# Editing a nanobody against a DUF1805 protein

The site on this DUF1805 domain-containing protein, from the Terrabacteria group, poses a problem of mixed chemistry: a strand and a neighbouring helix present acidic, basic and nonpolar side chains close together. The binder is a nanobody. All structures and binding outcomes here are computational predictions, not measurements.

Target sequence: MKDIIVKGVKYEGIEIELPKTTLLIIKGKKGFIMCGALNVDVYNTPNMLERNVICASVRGVRTFDDMLNANIYDLSNGMKALGAYKGMRVDEALVYIS

Starting nanobody: QVQLVESGGGLAQAGGSLRLSCAASGRISSRLRFAWFRQPPGKEREFVAAGGGSDGSTYYADSVKGRFTISRDNAKNTVYLQMNSLKPEDTAVYYCAAIGNYYSTDPELYKYWGQGTQVTVSS

Here is the predicted structure of the unmutated complex.
Amino acid sequence: MKDIIVKGVKYEGIEIELPKTTLLIIKGKKGFIMCGALNVDVYNTPNMLERNVICASVRGVRTFDDMLNANIYDLSNGMKALGAYKGMRVDEALVYIS
Amino acid sequence: QVQLVESGGGLAQAGGSLRLSCAASGRISSRLRFAWFRQPPGKEREFVAAGGGSDGSTYYADSVKGRFTISRDNAKNTVYLQMNSLKPEDTAVYYCAAIGNYYSTDPELYKYWGQGTQVTVSS
């Protein structure tokens, strides 16, 4: 577990090395942003909606620096409700998961 | 490629001050962020301070907060660590490091490192 500090706010960087792939997550107090392995649609299903999960996915990232320089590919309804959107820069969207 | 060279280390008395410099050269991106780490005798490398990025943000280890200040001179591509109210426990080799578009307290995430400068604080 690594500290990821952006604009003075600390997030948790989680890196999981798997055979032939690496999973990357930036986790805040309210939500998280994950690499392309995340299927955000799971959190928008009827049985998950009441949980109000705040999450987004990004594609084509291999490092936390890649993630912070990327744009949101997809996001949960909970995160949309806060004002985030597809194509938003990740480093700007961190406010919604902090 | 980024090269980092530290200077300004030396001997200080307890209560004194030193200013460390980290000259950065090579391909210095505006997104590059800097930190100072230190390695006390017989101990693991530990985080000291982060800053020097264009966003102006800083982050300090609790043990140095209020005594140390990180800053940057963009014209010289040089990052500074002003160390005031020095204590014997500040004795260490001090390293400058650089990363990408964020800071971390974990040295494993830093891509570029200087060779270090010794700081010794006598009581």
């Amino acid at each position: 577990m690594k500290d990821i500090i952006v604009k003075g706010v600390k997030y948790e960087g989680i890196e999981i090395e798997l055979p032939k792939t690496t999973l990357l997550i930036i986790k805040g107090k309210k939500g998280f942003i994950m690499c392309g392995a995340l299927n955000v649609d799971v959190y928008n299903t009827p049985n998950m909606l009441e949980r109000n999960v705040i999450c987004a996915s990004v594609r084509g990232v291999r490092t936390f620096d890649d993630m912070l320089n990327a744009n949101i590919y997809d996001l949960s309804n909970g995160m949309k409700a806060l004002g985030a959107y597809k194509g938003m820069r990740v480093d700007e969207a961190l406010v919604y998961i902090s | 490629q980024v090269q980092l060279v530290e200077s300004g280390g030396g001997l200080a008395q307890a209560g004194g001050s030193l200013r460390l410099s980290c000259a950065a050269s090579g391909r210095i991106s505006s997104r590059l962020r800097f930190a100072w780490f230190r390695q006390p005798p017989g101990k693991e490398r530990e985080f000291v301070a982060a800053g020097g990025g264009s966003d102006g943000s800083t982050y300090y280890a609790d043990s140095v907060k209020g005594r140390f200040t990180i800053s940057r001179d963009n014209a010289k591509n040089t990052v500074y660590l002003q160390m005031n109210s020095l204590k014997p426990e500040d004795t260490a080799v001090y390293y400058c490091a650089a990363i990408g578009n964020y800071y971390s307290t974990d040295p494993e995430l830093y891509k570029y490192w200087g060779q270090g400068t010794q700081v010794t604080v006598s009581s």

Numbering is sequential along each chain, not by an antibody scheme. The binder's CDR3 spans the target's strand (Asp3 to Val6) and helix (Phe64 to Asn69), flanked by CDR1 and CDR2. Each round edits the incumbent, the best design so far, and edits carry forward only when they come out ahead.

## Round 1

Y102F+Y103P+T105H alters CDR3. Binder Tyr102 rests against target Ile4, Phe64, Asp65 and Leu68, Tyr103 pairs backbones with target Ile5, and Thr105 hydrogen-bonds to target Asp3. The variant comes out far behind in the prediction, with no reliable placement. Proline lacks a backbone NH and may disrupt strand pairing, though its effect is not isolated.

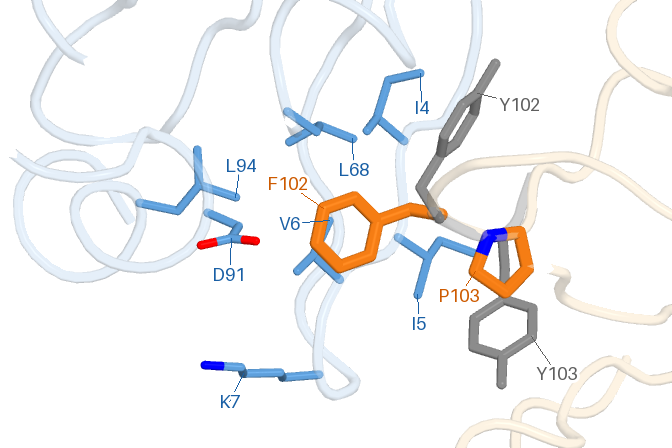
Y102F and Y103P overlaid on the earlier pose, with old side chains gray, new ones orange and target residues, including Ile4, Ile5 and Leu68, blue. The close-ups each come from a single predicted structure, whose polar contacts are dashed; the description keeps to bonds found in a majority of the models.

## Round 2

D55V+N101D replaces binder Asp55, which grazes target Lys7 from CDR2, and Asn101, which hydrogen-bonds to target Asn69 and, through its backbone, Asp65. The pair falls far behind. No dependable complex emerges, possibly because the new carboxylate is repelled by target Asp65.

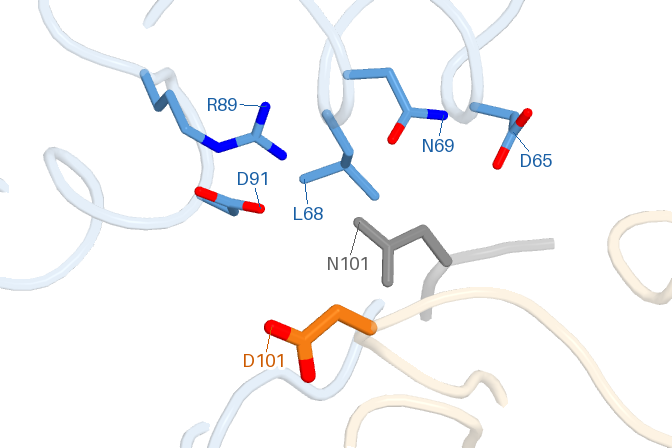
N101D beside target Asp65, Leu68 and Asn69.

## Round 3

I99V shortens binder Ile99, a CDR3 residue with no lasting target contact. The prediction puts it behind the incumbent. Its placement is uncertain, and the contacts do not explain the loss.

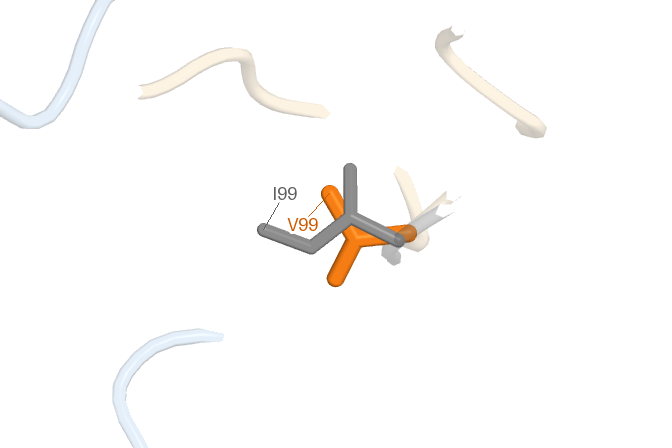
I99V, with no target residue near enough to draw.

## Round 4

D55G+S104G+D106G removes three binder side chains. Asp55 skims target Lys7, while Ser104 and Asp106 hydrogen-bond to the backbone of target Asp3, with Asp106 also lying against target Lys2. The variant comes out far behind and cannot be placed confidently. Lost hydrogen bonds and a floppier loop are plausible causes.

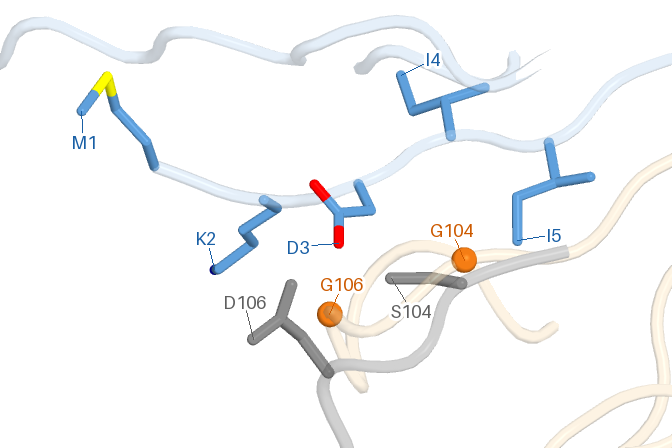
D106G and S104G near target Lys2, Asp3 and Ile5.

## Round 5

D106N+E108D changes two binder acids. Asp106 touches target Lys2 and bonds to the backbone of target Asp3, close to that residue's negative charge, while Glu108 forms a salt bridge with target Lys2. The pair comes out ahead in the prediction and becomes the incumbent.

Binder Asn106 only brushes target Met1, Lys2 and Asp3, and Asp108 has no persistent contact. Relief of charge repulsion may outweigh the lost interactions, but neither edit is tested alone.

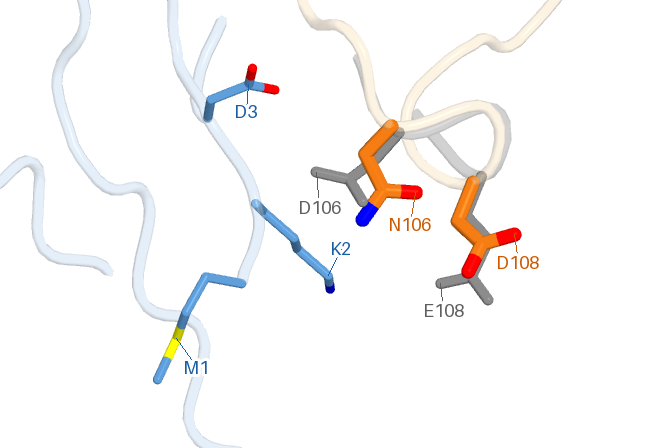
D106N and E108D beside target Met1, Lys2 and Asp3.

## Round 6

S57L enlarges binder Ser57, a CDR2 residue now in faint contact with target Lys7. It comes out behind. The leucine packs against that lysine, but binder Tyr59 loses its packing and hydrogen bond with target Lys10, and binder Asn101 its backbone bond to target Asp65. The extra bulk may shift the nanobody.

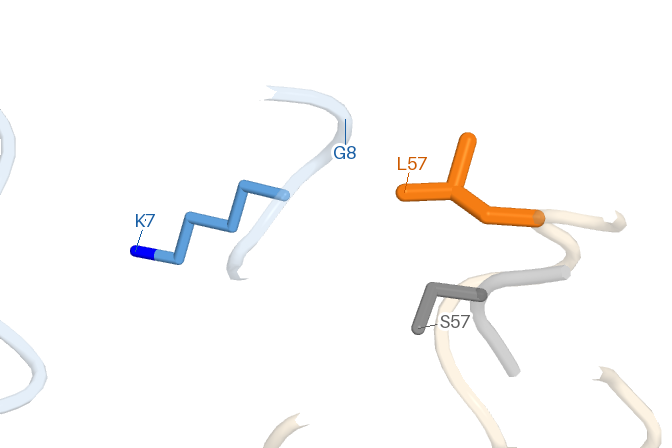
S57L near target Lys7 and Gly8.

## Round 7

D55G+S104G replaces binder Asp55, at the fringe of target Lys7, and Ser104, now hydrogen-bonded to both backbone and side chain of target Asp3. The prediction leaves it far behind, without a trustworthy pose. Losing the serine hydroxyl seems the likelier cause, although D55G may contribute.

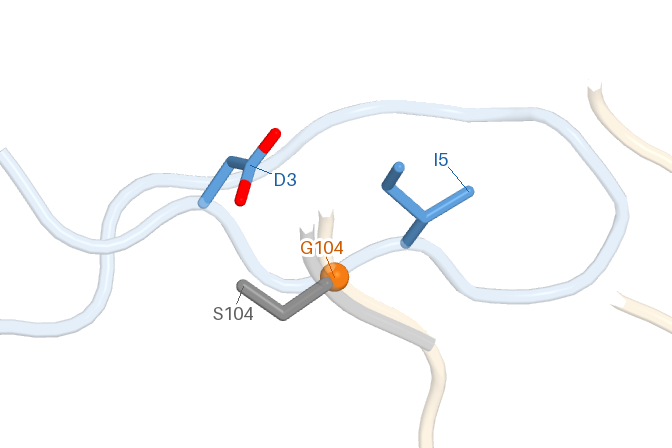
S104G overlaid on the earlier pose, beside target Asp3 and Ile5.

## Round 8

N106Q lengthens binder Asn106, which lightly touches target Met1, Lys2 and Asp3. The result is about level, so the incumbent stays. Binder Gln106 packs against target Lys2, and binder Asp108 gains a salt bridge to that lysine. These additions bring no evident predicted benefit, and either neutral amide appears acceptable.

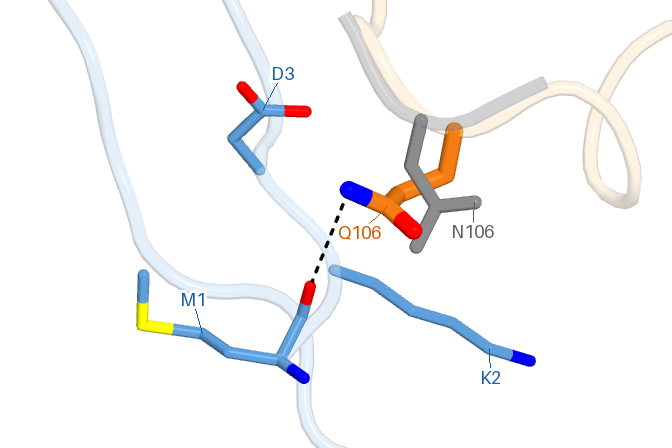
N106Q beside target Met1, Lys2 and Asp3.

## Round 9

N101G+Y102Q+N106E edits binder Asn101, bonded to target Asp65 and Asn69; Tyr102, seated between the target's strand and helix; and Asn106, at the target's N-terminus. The variant lands far behind, with no credible pose. Glutamine probably covers the nonpolar patch less well than a ring, and glutamate returns negative charge near target Asp3.

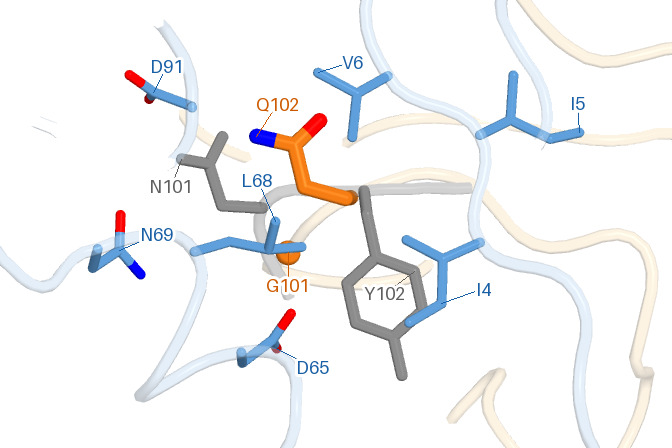
Y102Q and N101G near target Ile4, Asp65, Leu68 and Asn69.

## Round 10

R31Y+Y103I+S104D reaches into CDR1, where binder Arg31 hydrogen-bonds to target Asn69 near the like-charged target Arg89. Binder Tyr103 and Ser104 bond to target Ile5 and Asp3, respectively. This combination comes out far behind, its placement unresolved. An acid facing target Asp3 is one plausible cause, inseparable from the other edits.

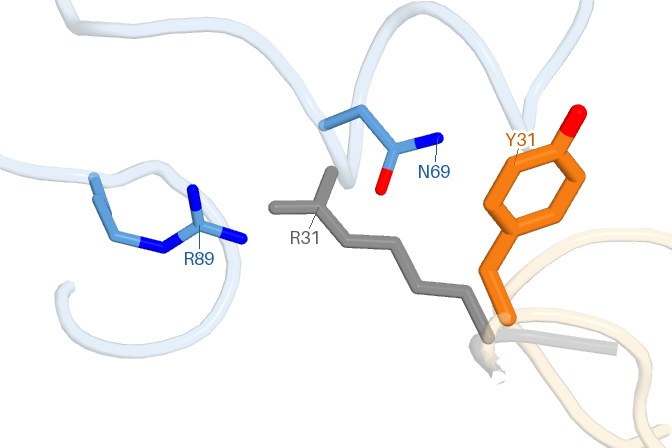
R31Y overlaid on the earlier pose, near target Asn69 and Arg89.

## Round 11

Y102S+L109W changes both binder residues that lie against target Phe64. Tyr102 also meets target Ile4, Asp65 and Leu68, and Leu109 meets target Lys2. The prediction places the pair far behind and yields no reliable complex. Serine may leave a gap, while tryptophan may crowd the leucine's space.

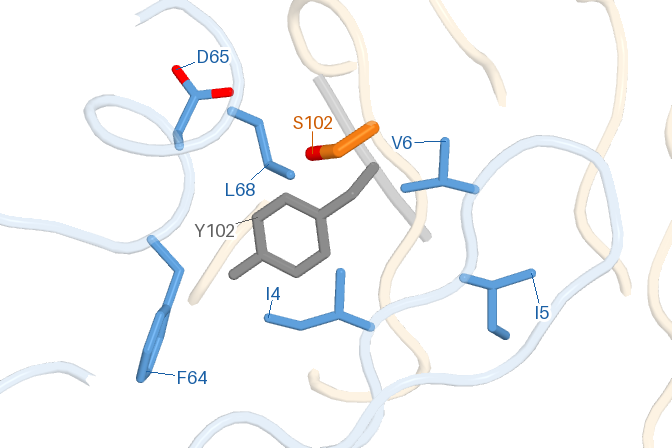
Y102S among target Ile4, Phe64, Asp65 and Leu68.

## Round 12

Y102F alone removes the hydroxyl from the binder ring that contacts target Ile4, Phe64, Asp65 and Leu68. It comes out roughly even and is not kept. Phenylalanine retains these contacts, suggesting that the hydroxyl is dispensable. Binder Asn101 gains packing with target Leu68 but loses its backbone bond to target Asp65, and binder Arg31 loses its bond to target Asn69.

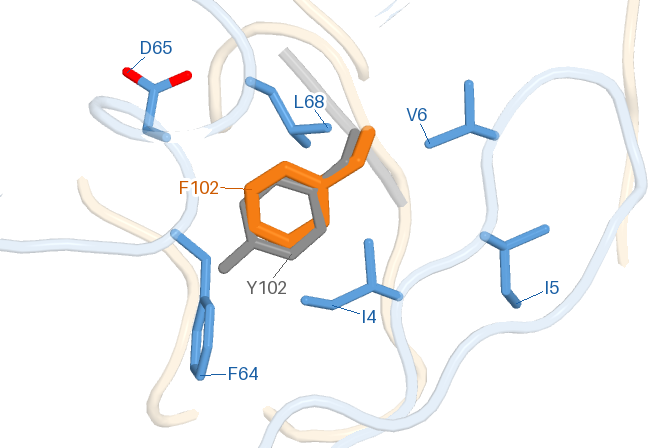
Y102F among target Ile4, Phe64, Asp65 and Leu68.

## Round 13

G100I+N106D replaces binder Gly100, which grazes target Asp65, and Asn106, which skims target Met1, Lys2 and Asp3. The variant comes out behind. Binder Ile100 packs against target Asp65, binder Asn101 bonds to that residue by side chain instead of backbone, and binder Asp106 forms a salt bridge with target Lys2. Restoring an acid near target Asp3 may be costly, but the isoleucine could also be responsible.

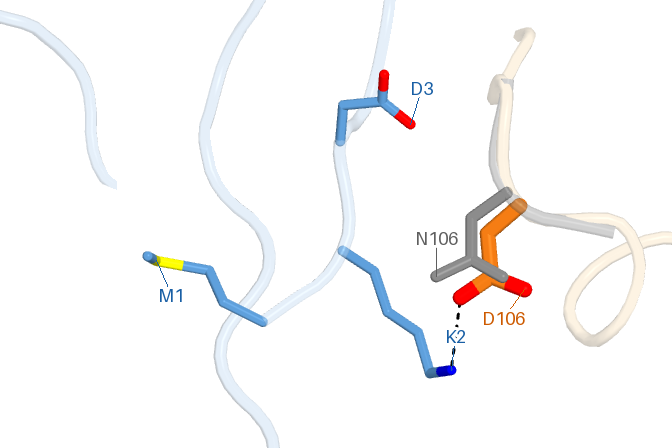
N106D beside target Met1, Lys2 and Asp3.

## Round 14

G100A+T105A+L109V alters binder Gly100, beside target Asp65; Thr105, which packs against target Asp3 and bonds to it through backbone and side chain; and Leu109, against target Lys2 and Phe64. It falls far behind in the prediction, with no settled pose. The missing hydroxyl and shorter nonpolar side chain may both loosen the interface.

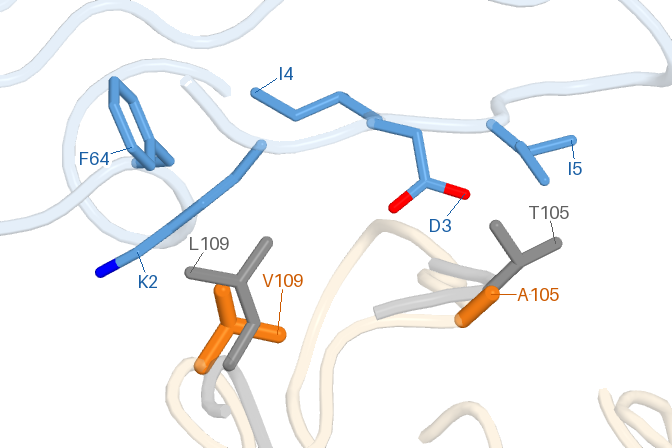
L109V and T105A near target Lys2, Asp3 and Phe64.

## Round 15

S57W+S104N enlarges two binder serines: Ser57, just reaching target Lys7, and Ser104, hydrogen-bonded to target Asp3. The pair comes out far behind and lacks a dependable placement. Tryptophan may crowd CDR2, and asparagine may not reproduce serine's bonding geometry.

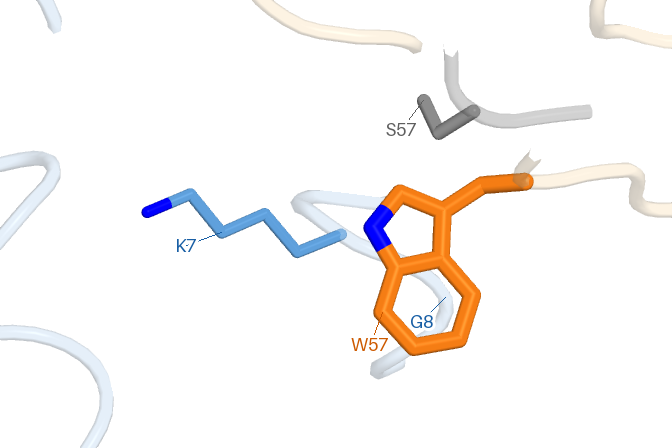
S57W near target Lys7 and Gly8.

## Round 16

S29D+Y102F changes binder Ser29, a CDR1 residue without stable target contact, and Tyr102, on the target's nonpolar patch. The prediction is essentially unchanged, and the incumbent remains. Binder Asp29 finds no steady partner and Phe102 keeps the ring's contacts, which may explain the tie. Binder Arg31 is no longer close to target Arg89, and binder Tyr59 stops packing against target Lys10.

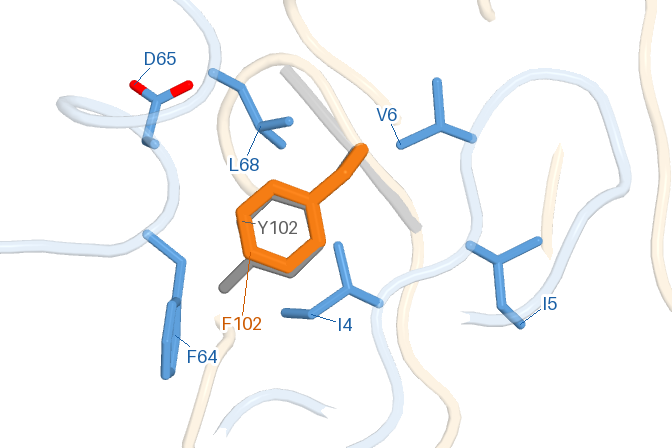
Y102F beside target Ile4, Phe64 and Leu68.

## Round 17

N101L+Y102F+N106Q replaces binder Asn101, hydrogen-bonded to target Asp65 and Asn69, along with Tyr102 on the nonpolar patch and Asn106 near target Lys2. The variant comes out ahead, and all three edits carry forward.

Binder Leu101 keeps the backbone bond to target Asp65 and packs against target Leu68 and Asn69. Binder Phe102 holds the ring's contacts, while Gln106 packs against target Lys2 and Asp108 forms a salt bridge to it. Since Y102F and N106Q are each about level alone, the leucine's nonpolar packing is the likeliest source of the gain, though the edits may cooperate.

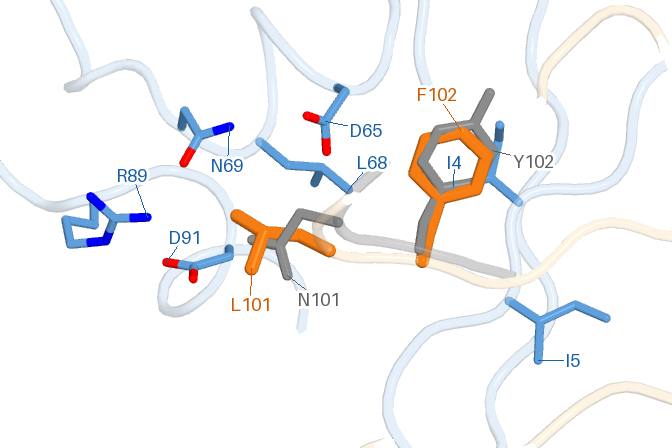
Y102F and N101L near target Ile4, Asp65, Leu68 and Asn69.

## Round 18

G100F puts an aromatic ring on binder Gly100, which scarcely contacts target Asp65. It comes out far ahead in the prediction and becomes the incumbent.

Binder Phe100 still only grazes target Asp65, so its own contacts do not explain the gain. Elsewhere, binder Lys111 gains packing and a salt bridge with that aspartate, while binder Leu101 loses its backbone bond to it. Replacing flexible glycine may stiffen or reshape CDR3, bringing the lysine into reach.

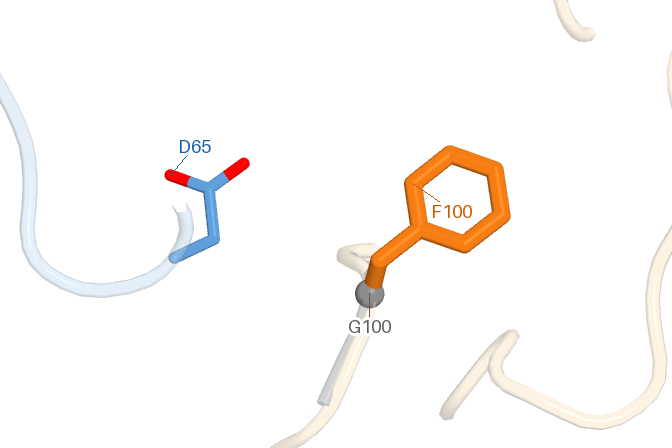
G100F beside target Asp65.

## Round 19

S57T+T105R+L109R changes binder Ser57, now brushing target Gly8; Thr105, bonded to target Asp3; and Leu109, against target Lys2 and Phe64. The variant comes out far behind. None of the new residues holds a target contact, and binder Tyr59 loses its hydrogen bond to the backbone of target Gly8. Long, charged arginines probably fit these closely packed positions poorly.

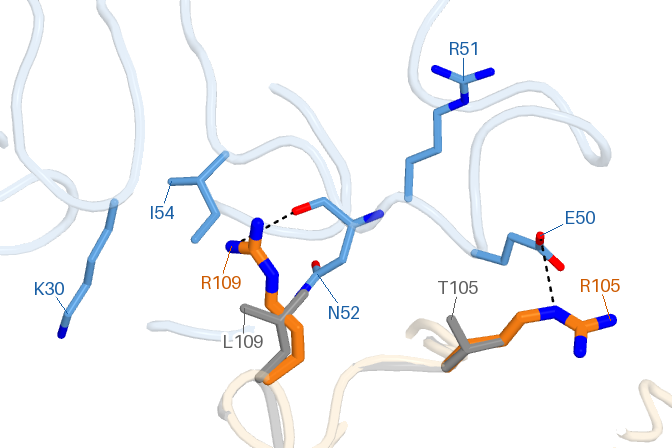
L109R and T105R, with the old binder overlaid on the new pose, near target Lys30, Glu50 and Arg51.

## The best design

The round 18 design is best overall, coming out far ahead of the start with a confidently predicted interface. Its net edits are G100F+N101L+Y102F+D106Q+E108D.

Final sequence: QVQLVESGGGLAQAGGSLRLSCAASGRISSRLRFAWFRQPPGKEREFVAAGGGSDGSTYYADSVKGRFTISRDNAKNTVYLQMNSLKPEDTAVYYCAAIFLFYSTQPDLYKYWGQGTQVTVSS

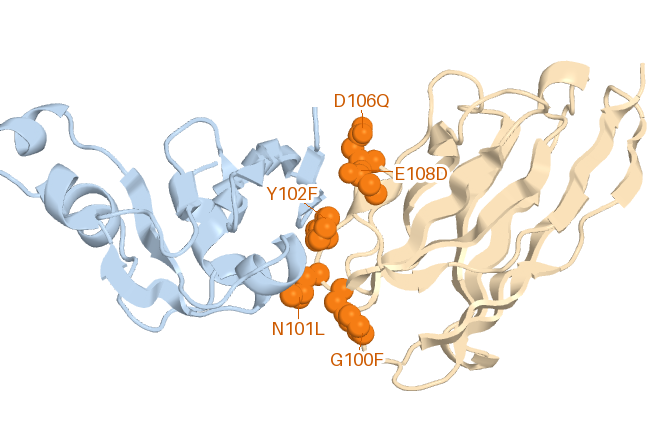
The final complex, with the target pale blue, the binder pale orange and side chains that differ from the start as orange spheres.

## What this target wants from a binder

The predictions favor a CDR3 that hydrogen-bonds along the target's strand and lays nonpolar side chains against its helix. Binder Tyr103 pairs backbones with target Ile5, and the small hydroxyl residues Ser104 and Thr105 engage target Asp3. Binder position 102 suits either tyrosine or phenylalanine against target Ile4, Phe64 and Leu68. Leucine suits binder position 101, beside target Leu68, and 109, beside target Phe64.

Around this core, the predictions favor a neutral amide at binder position 106 and phenylalanine at 100, the latter perhaps acting through loop shape. Modelled salt bridges join binder Asp108 to target Lys2 and binder Lys111 to target Asp65.

Single edits argue against leucine at binder position 57 and valine at 99. With less certainty, because the evidence comes from combined edits, the predictions disfavor acids at binder positions 101, 104 and 106, proline at 103, loss of the ring at 102, and replacement of Ser104, Thr105 or Leu109.